The target is an EthD domain-containing protein.

Target sequence: MPKGVMVIQTSPSDPSREDEFNEWYSNTHLPEVCEVPGIVAARRYRVLDDTDPARHSYLAIYELEADDLTATLKELRARTASGQIGLSDTLRLDPPPSIAIYELLE

Starting nanobody (VHH), numbered sequentially along the chain: QVQLVETGGGLVQAGGSLRLSCAASGNNFIIYAMGWYRQAPGKQRELVAAIDFYDMINYADSVQGRFTISRDNAKNAVYLQMNSLTPEDTAVYFCNAGAVRRGRGDENYAYWGQGTQVTVSS

Folding the sequences together gives this model.
């Protein structure tokens, strides 16, 4: 069965709303993303070395596992486009979040 | 409230091209995703193309390689370039936007345009 990871880097839109951002991301956003068939787990990380202000402050790694990873990503994009997976105004959009998707080498 | 205005529809011969435009306006909202859906007579509304704040793009299989979506964040606008059109592309095309209300955290809304007719003749 194909496996992969989706690696997302984000920052709060305002440092004063960082707690609100993290509560939304962990308690609302992460579960909504993991409801997509084929997105099976996620972990979040905070930047350890905070010496570059251009670097995003947070990382989410979603574990992907499905017979067709392309279909999983298509469903994710559809839910984001429809608003079924929503957003918080605490998410910084400029610069935008980064996203990278990798398939497991086996 | 968010208002969406579509332009660029019309009549075109098969093999031709059209460019659709949609602009979002409204106070107190952040527009984080925009896209195009279409509905032909007697059919269900279907996704054509969408682009989100990650710049992730989703195309329907039937338009992949022929249609291109792009956005202009400064104008809250999205564009659909439609090439190599066939009669099967004939439909009303609806602009769609995902929005979050400023100051409310995570109150999310979906907005729809009125639709613009695209007709592709043989």
């Amino acid at each position: 069965m194909p496996k992969g990871v989706m690696v997302i880097q984000t920052s709060p839109s305002d440092p004063s709303r960082e707690d609100e951002f993290n509560e939304w991301y962990s308690n609302t956003h992460l579960p909504e993303v993991c409801e997509v068939p084929g997105i099976v787990a996620a972990r979040r990380y905070r930047v350890l070395d905070d010496t570059d202000p251009a670097r995003h402050s947070y990382l989410a790694i979603y574990e992907l596992e499905a017979d067709d990873l392309t279909a999983t990503l298509k469903e994710l994009r559809a839910r984001t486009a429809s608003g079924q997976i929503g957003l918080s105004d605490t998410l910084r959009l400029d610069p935008p979040p980064s996203i990278a998707i990798y398939e497991l080498l086996e | 409230q968010v208002q969406l205005v579509e332009t660029g529809g019309g009549l075109v011969q098969a093999g031709g091209s059209l460019r659709l435009s949609c602009a979002a306006s409204g106070n107190n909202f952040i527009i984080y995703a925009m896209g195009w859906y279409r509905q032909a007579p007697g059919k269900q509304r279907e996704l054509v193309a969408a682009i989100d704040f990650y710049d992730m793009i989703n195309y329907a299989d039937s338009v992949q390689g022929r249609f291109t979506i792009s956005r202009d964040n400064a104008k809250n606008a999205v564009y659909l370039q439609m090439n190599s059109l066939t009669p099967e592309d004939t439909a009303v095309y609806f602009c769609n936007a995902g929005a979050v209300r400023r100051g409310r955290g995570d109150e999310n809304y979906a907005y729809w345009g009125q639709g613009t007719q695209v007709t592709v003749s043989s």

All structures and outcomes described here are computed predictions, and none has been measured in an experiment.

## Candidate 1: G105P

G105, in the binder's CDR3, forms a backbone-to-backbone hydrogen bond with target D89. Substituting proline is predicted to be very harmful, and the candidate has no reliable pose. Proline lacks an amide hydrogen and restricts the backbone, so it may remove that bond or distort the loop that presents it.

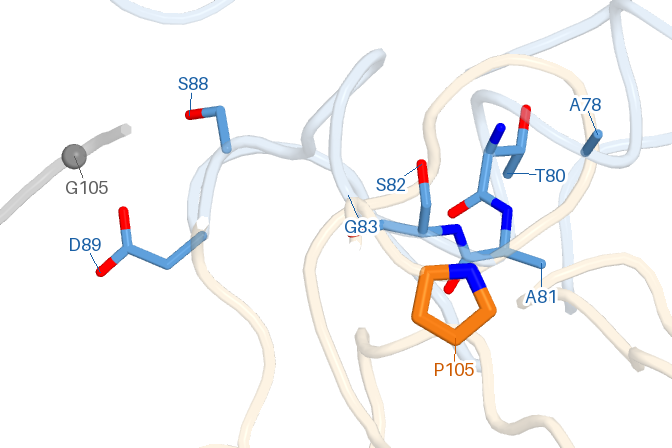
G105P laid onto the parent's pose, with the old residue in gray, the new one in orange and target residues, including S88 and D89, in blue. Each close-up shows one of several predicted models, with close polar atoms joined by dashes; the text counts only contacts that most of the models share.

## Candidate 2: F53A

The ring of F53 in CDR2 rests against target L87, L91, L93 and P97. Cutting it back to alanine is predicted to be harmless, but brings no gain, so the parent sequence stays. A53 only grazes target L87, L93, P96 and P97. The contacts do not explain why so much packing can be spared.

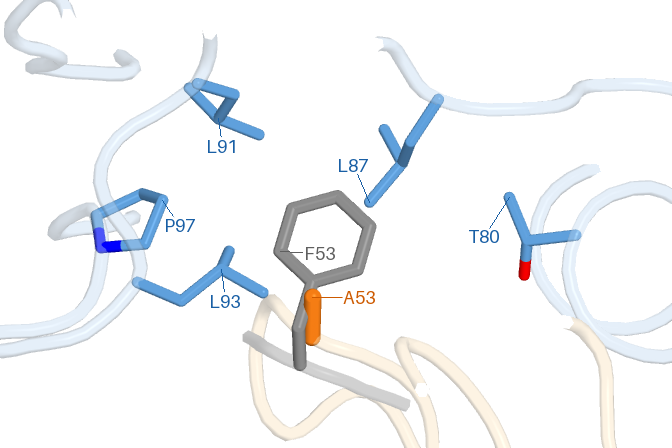
F53A beside target L87, L91, L93 and P97.

## Candidate 3: F53L

Leucine now replaces F53 on the same hydrophobic patch. This candidate is expected to bind about as well as the parent and is not kept. L53 still meets target L87, L93 and P97, while binder Y54 gains target S98 and binder D52 loses target T80. The patch apparently does not require an aromatic ring.

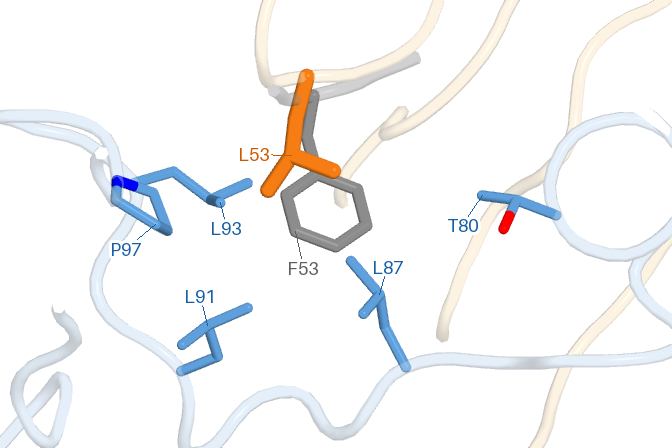
F53L with target L87, L91, L93 and P97.

## Candidate 4: G105T

Threonine takes the place of G105, the CDR3 glycine bonded to the backbone of target D89. The result is expected to be a much weaker binder, and its placement is uncertain. Unlike proline, threonine retains an amide hydrogen, so the two results together suggest that the loop needs glycine's small size or backbone freedom.

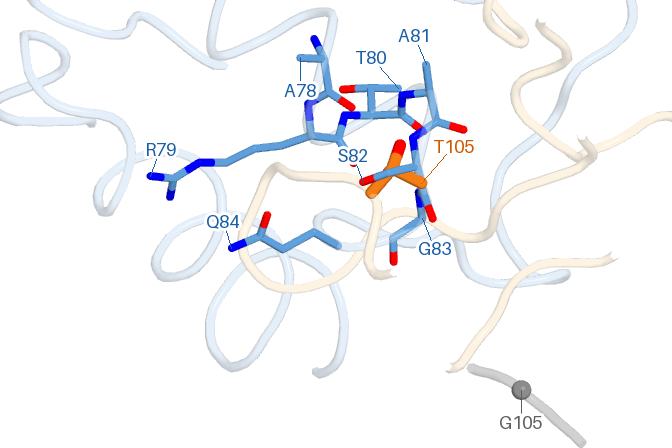
G105T overlaid on the parent's pose, with target residues A78 through Q84.

## Candidate 5: D52K

D52 in CDR2 lies against target T80, and lysine reverses its charge while lengthening it. This substitution is predicted to be severely harmful. No dependable pose emerges, but the long, positive side chain may be crowded by the target helix or repelled by target R77.

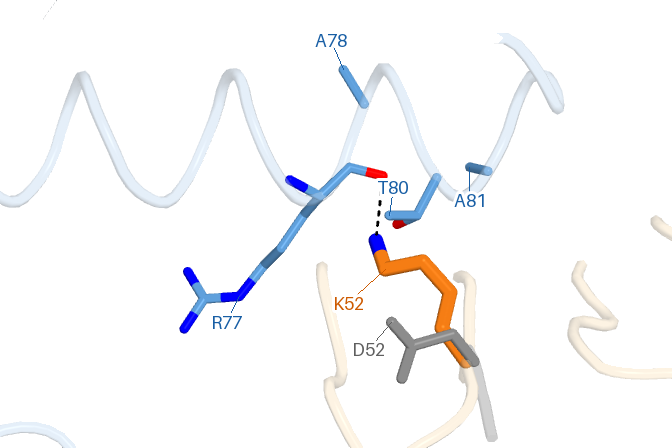
D52K near target R77, A78, T80 and A81.

## Candidate 6: N108F

N108 in CDR3 touches target G86 and hydrogen-bonds to the backbone of target L87. With phenylalanine here, the nanobody is expected to be a weaker binder. The complex cannot be modelled with confidence, though a plausible cause is that the bulky ring cannot replace the amide's hydrogen bond.

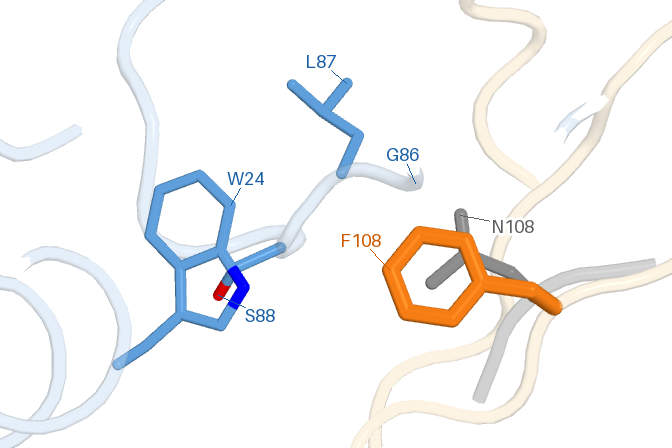
N108F laid onto the parent's pose near target W24, G86, L87 and S88.

## Candidate 7: N108H

Histidine, a polar ring, replaces the same asparagine beside target G86 and L87. It is predicted to be harmful and leaves the binding mode unresolved. Since histidine can form hydrogen bonds, polarity alone seems insufficient, and asparagine's size and geometry probably matter.

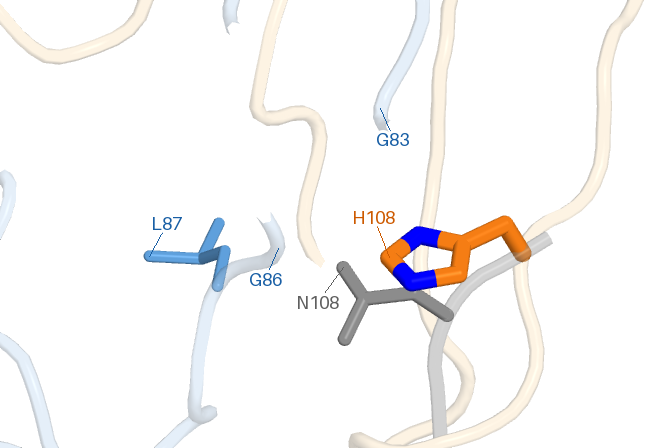
N108H with target G83, G86 and L87.

## Candidate 8: Y54F

Y54 in CDR2 sits against target I8, P97 and I99, and phenylalanine removes only its hydroxyl. A weaker binder is expected, with no trustworthy pose. The hydroxyl seems to matter, although the parent's contacts show no hydrogen bond that would explain why.

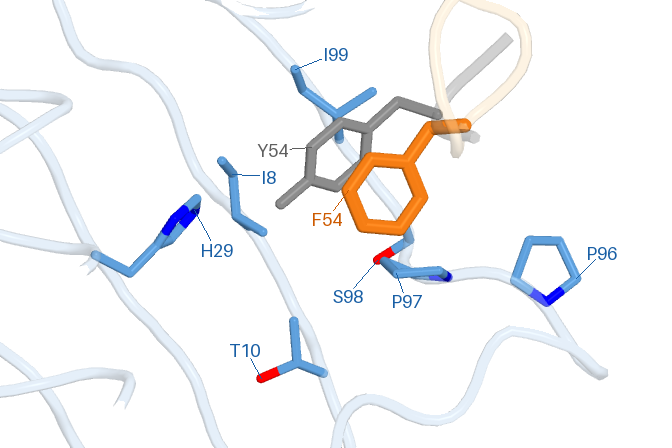
Y54F superposed on the parent's pose, with target residues including I8, P97 and I99.

## Candidate 9: D106V

D106 in CDR3 leans on target W24. Exchanging it for valine is predicted to be harmful, so the starting sequence remains the parent. The candidate settles into no clear pose. Valine might seem a natural partner for tryptophan, but its branching close to the backbone may strain this loop.

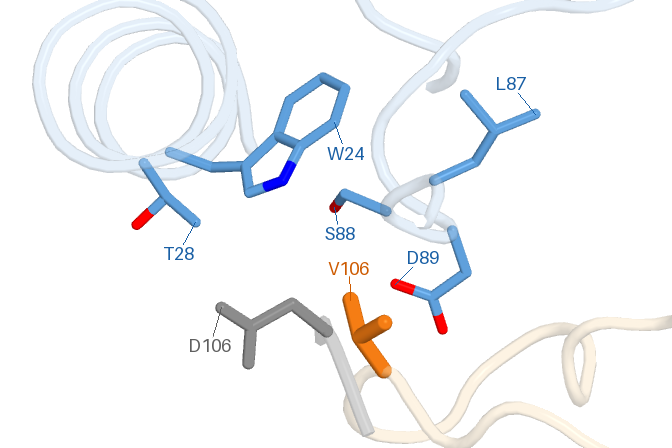
D106V near target W24, T28, S88 and D89.

## Candidate 10: N58F

N58 in CDR2 contacts R77 on a target helix. Phenylalanine at this position is predicted to be helpful, and the candidate becomes the parent sequence.

F58 spreads across target K74, R77 and A78. Binder framework residue L47 also gains contact with target A78, while binder D52 loses its packing on target T80. The ring probably suits this surface because lysine and arginine have long hydrocarbon stems, which form a nonpolar platform together with the alanine.

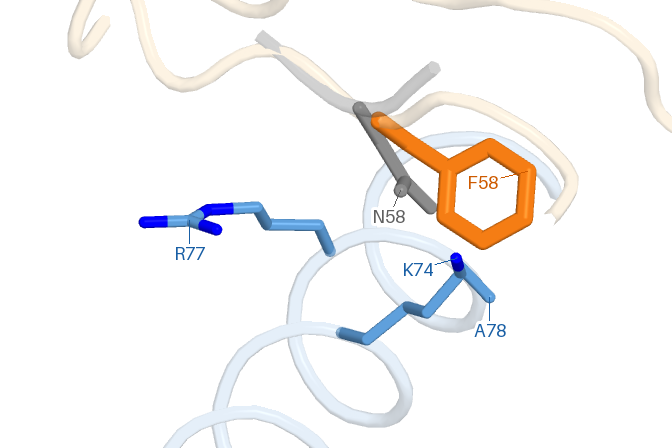
N58F beside target K74, R77 and A78.

## Candidate 11: D106S

In the new parent, binder D106 touches target W24 and S88. The candidate with serine here is expected to be a stronger binder, and D106S is carried forward.

S106 keeps both neighbors, and binder R104 gains a backbone hydrogen bond to target D89. Removing a negative charge near that aspartate may let the loop settle. Valine also removes the charge, on the earlier parent, so the replacement's shape probably counts too.

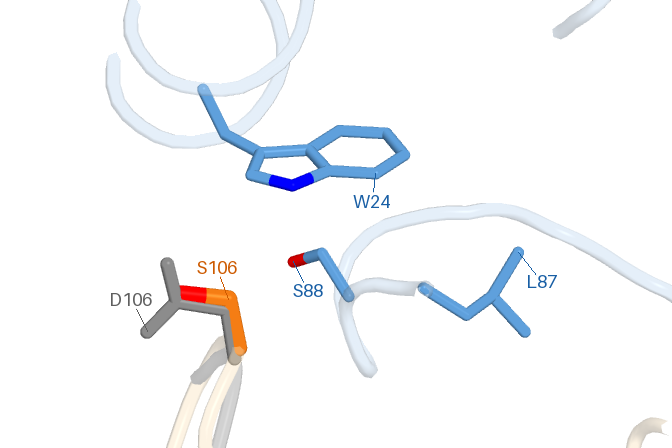
D106S with target W24, L87 and S88.

## Candidate 12: Y32W

Y32 in CDR1 packs against target L87. Enlarging it to tryptophan is predicted to be harmful, and the tyrosine stays. W32 reaches target T80 and G83 as well as L87, but binder L47 loses contact with target A81. The larger ring may shift the binder, gaining local contact at the expense of the wider fit.

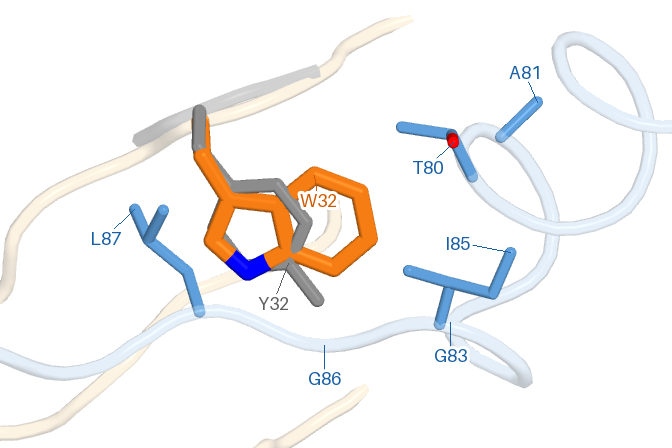
Y32W among target T80, G83, G86 and L87.

## Candidate 13: G98K

G98, at the base of CDR3, has no consistent contact with the target. Introducing lysine is predicted to be helpful, and the substitution joins the parent sequence.

K98 lies along target A81, S82 and G83 and hydrogen-bonds to the backbone of A81. These residues mark the C-terminal end of a helix, where exposed carbonyls generally welcome a positive donor. Lysine probably spans a gap that glycine leaves empty.

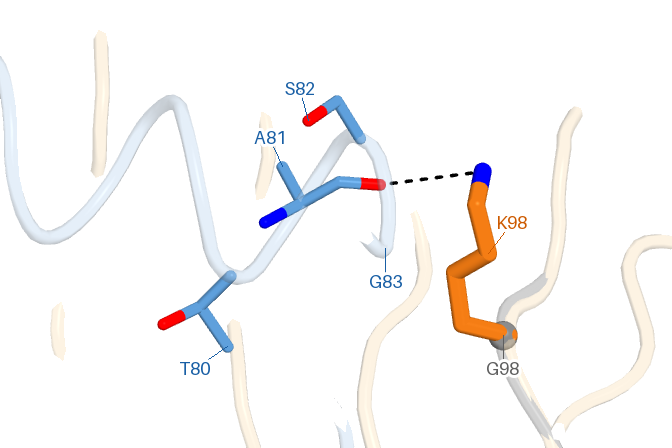
G98K beside target T80, A81, S82 and G83.

## Candidate 14: S106P

Proline replaces binder S106, which rests on target W24 and S88. The change is predicted to be harmless, with no advantage, so serine is retained. P106 holds the same contacts, although binder R104 loses its backbone hydrogen bond to target D89. That bond therefore seems dispensable, and a compact, uncharged residue without valine's branching may be enough.

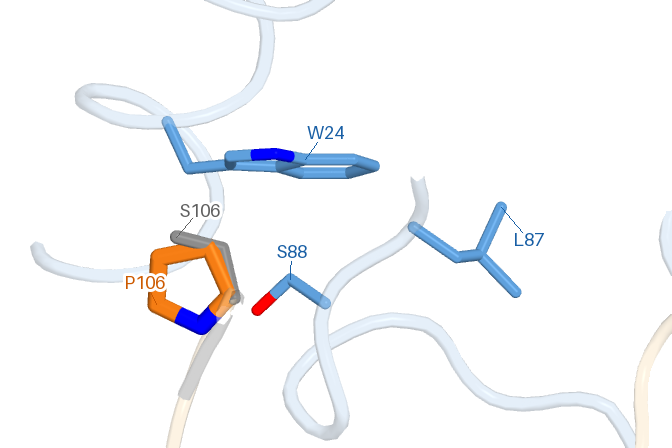
S106P near target W24, L87 and S88.

## Candidate 15: D52N

Binder D52 now only brushes target T80, and asparagine is its neutral counterpart. Binding is expected to stay about the same, and the parent is unchanged.

N52 hydrogen-bonds to the backbone of target T80 and touches target A81. Binder Y32 gains target G83, and binder A33 and L47 gain target S82. However, L47 leaves target A78 and A81, and binder F53 leaves target L91. These shifts may cancel out. The negative charge appears unnecessary, which points to length or positive charge as lysine's problem at this position.

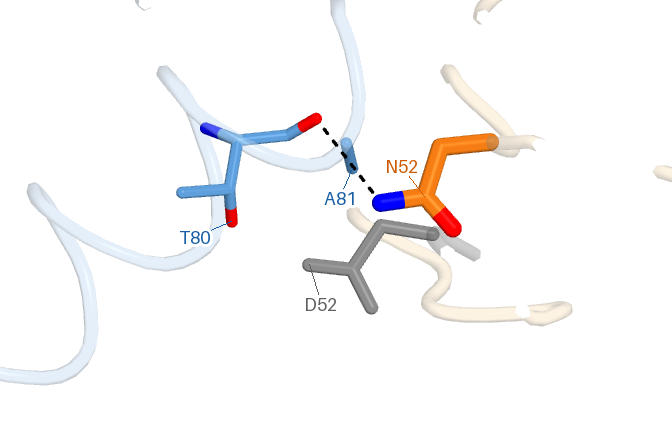
D52N with target T80 and A81.

## Candidate 16: I30V

I30 in CDR1 contacts target L93 in the current parent. Shortening it to valine is predicted to be harmless but no improvement, so it is not adopted. V30 still reaches L93, suggesting that isoleucine's extra carbon adds little.

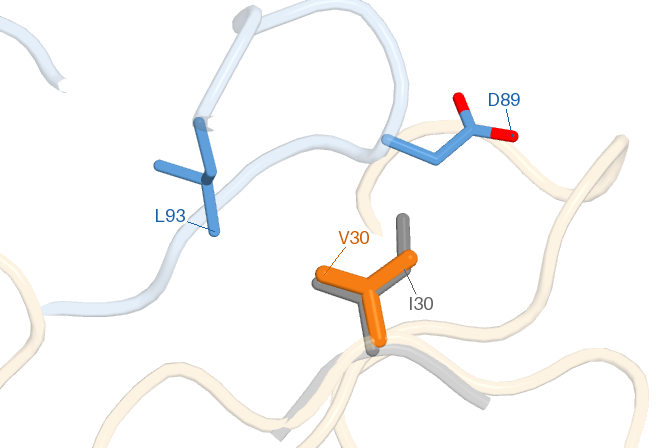
I30V near target D89 and L93.

## Candidate 17: N28D

N28 in CDR1 makes no lasting contact with the target. Aspartate here is predicted to be neutral, and the parent is kept. D28 likewise finds no steady partner, so its charge is probably too distant to matter.

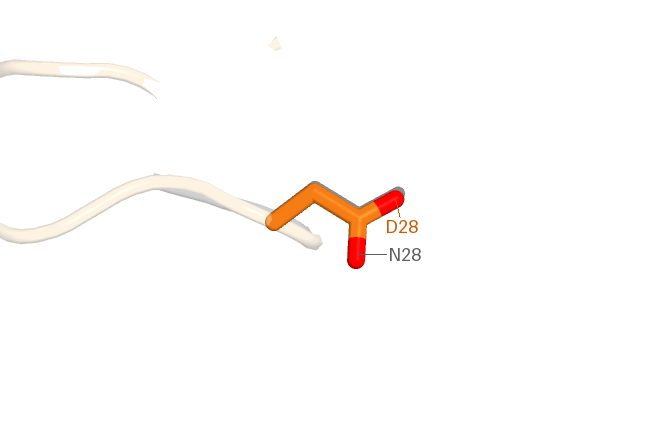
N28D, with no target residue close enough to draw.

## What the predictions favor

The best design is candidate 13, which carries N58F, G98K and D106S. It has a confidently modelled interface and is expected to be a much stronger binder than the starting nanobody.

Final sequence: QVQLVETGGGLVQAGGSLRLSCAASGNNFIIYAMGWYRQAPGKQRELVAAIDFYDMIFYADSVQGRFTISRDNAKNAVYLQMNSLTPEDTAVYFCNAKAVRRGRGSENYAYWGQGTQVTVSS

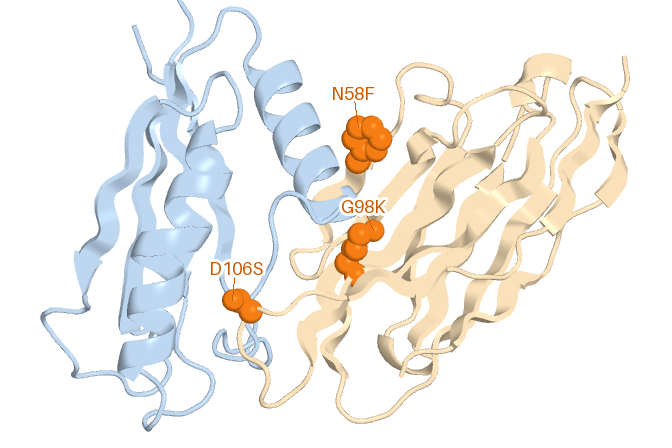
The final complex, with the target in pale blue, the binder in pale orange and the side chains from N58F, G98K and D106S as orange spheres.

Along the target helix, the predictions favor an aromatic ring at binder position 58, over target K74, R77 and A78, and a long hydrogen-bond donor such as lysine at 98, reaching target A81. Binder L47 and M56 add packing, while the Y59 backbone and a D61 salt bridge engage target K74, though these positions are untested.

Against the target loop from G86 to D89, they favor a CDR3 that bonds largely through its backbone, with glycine at 105, asparagine at 108 and a compact neutral residue such as serine or proline at 106. On the hydrophobic surface, they favor binder Y32 against target L87 and binder Y54 against target I8, P97 and I99. Binder positions 30 and 53 tolerate smaller nonpolar side chains, and 52 accepts aspartate or asparagine.

The predictions disfavor lysine at binder position 52, proline or threonine at 105, valine at 106, rings at 108, tryptophan at 32 and removal of the Y54 hydroxyl.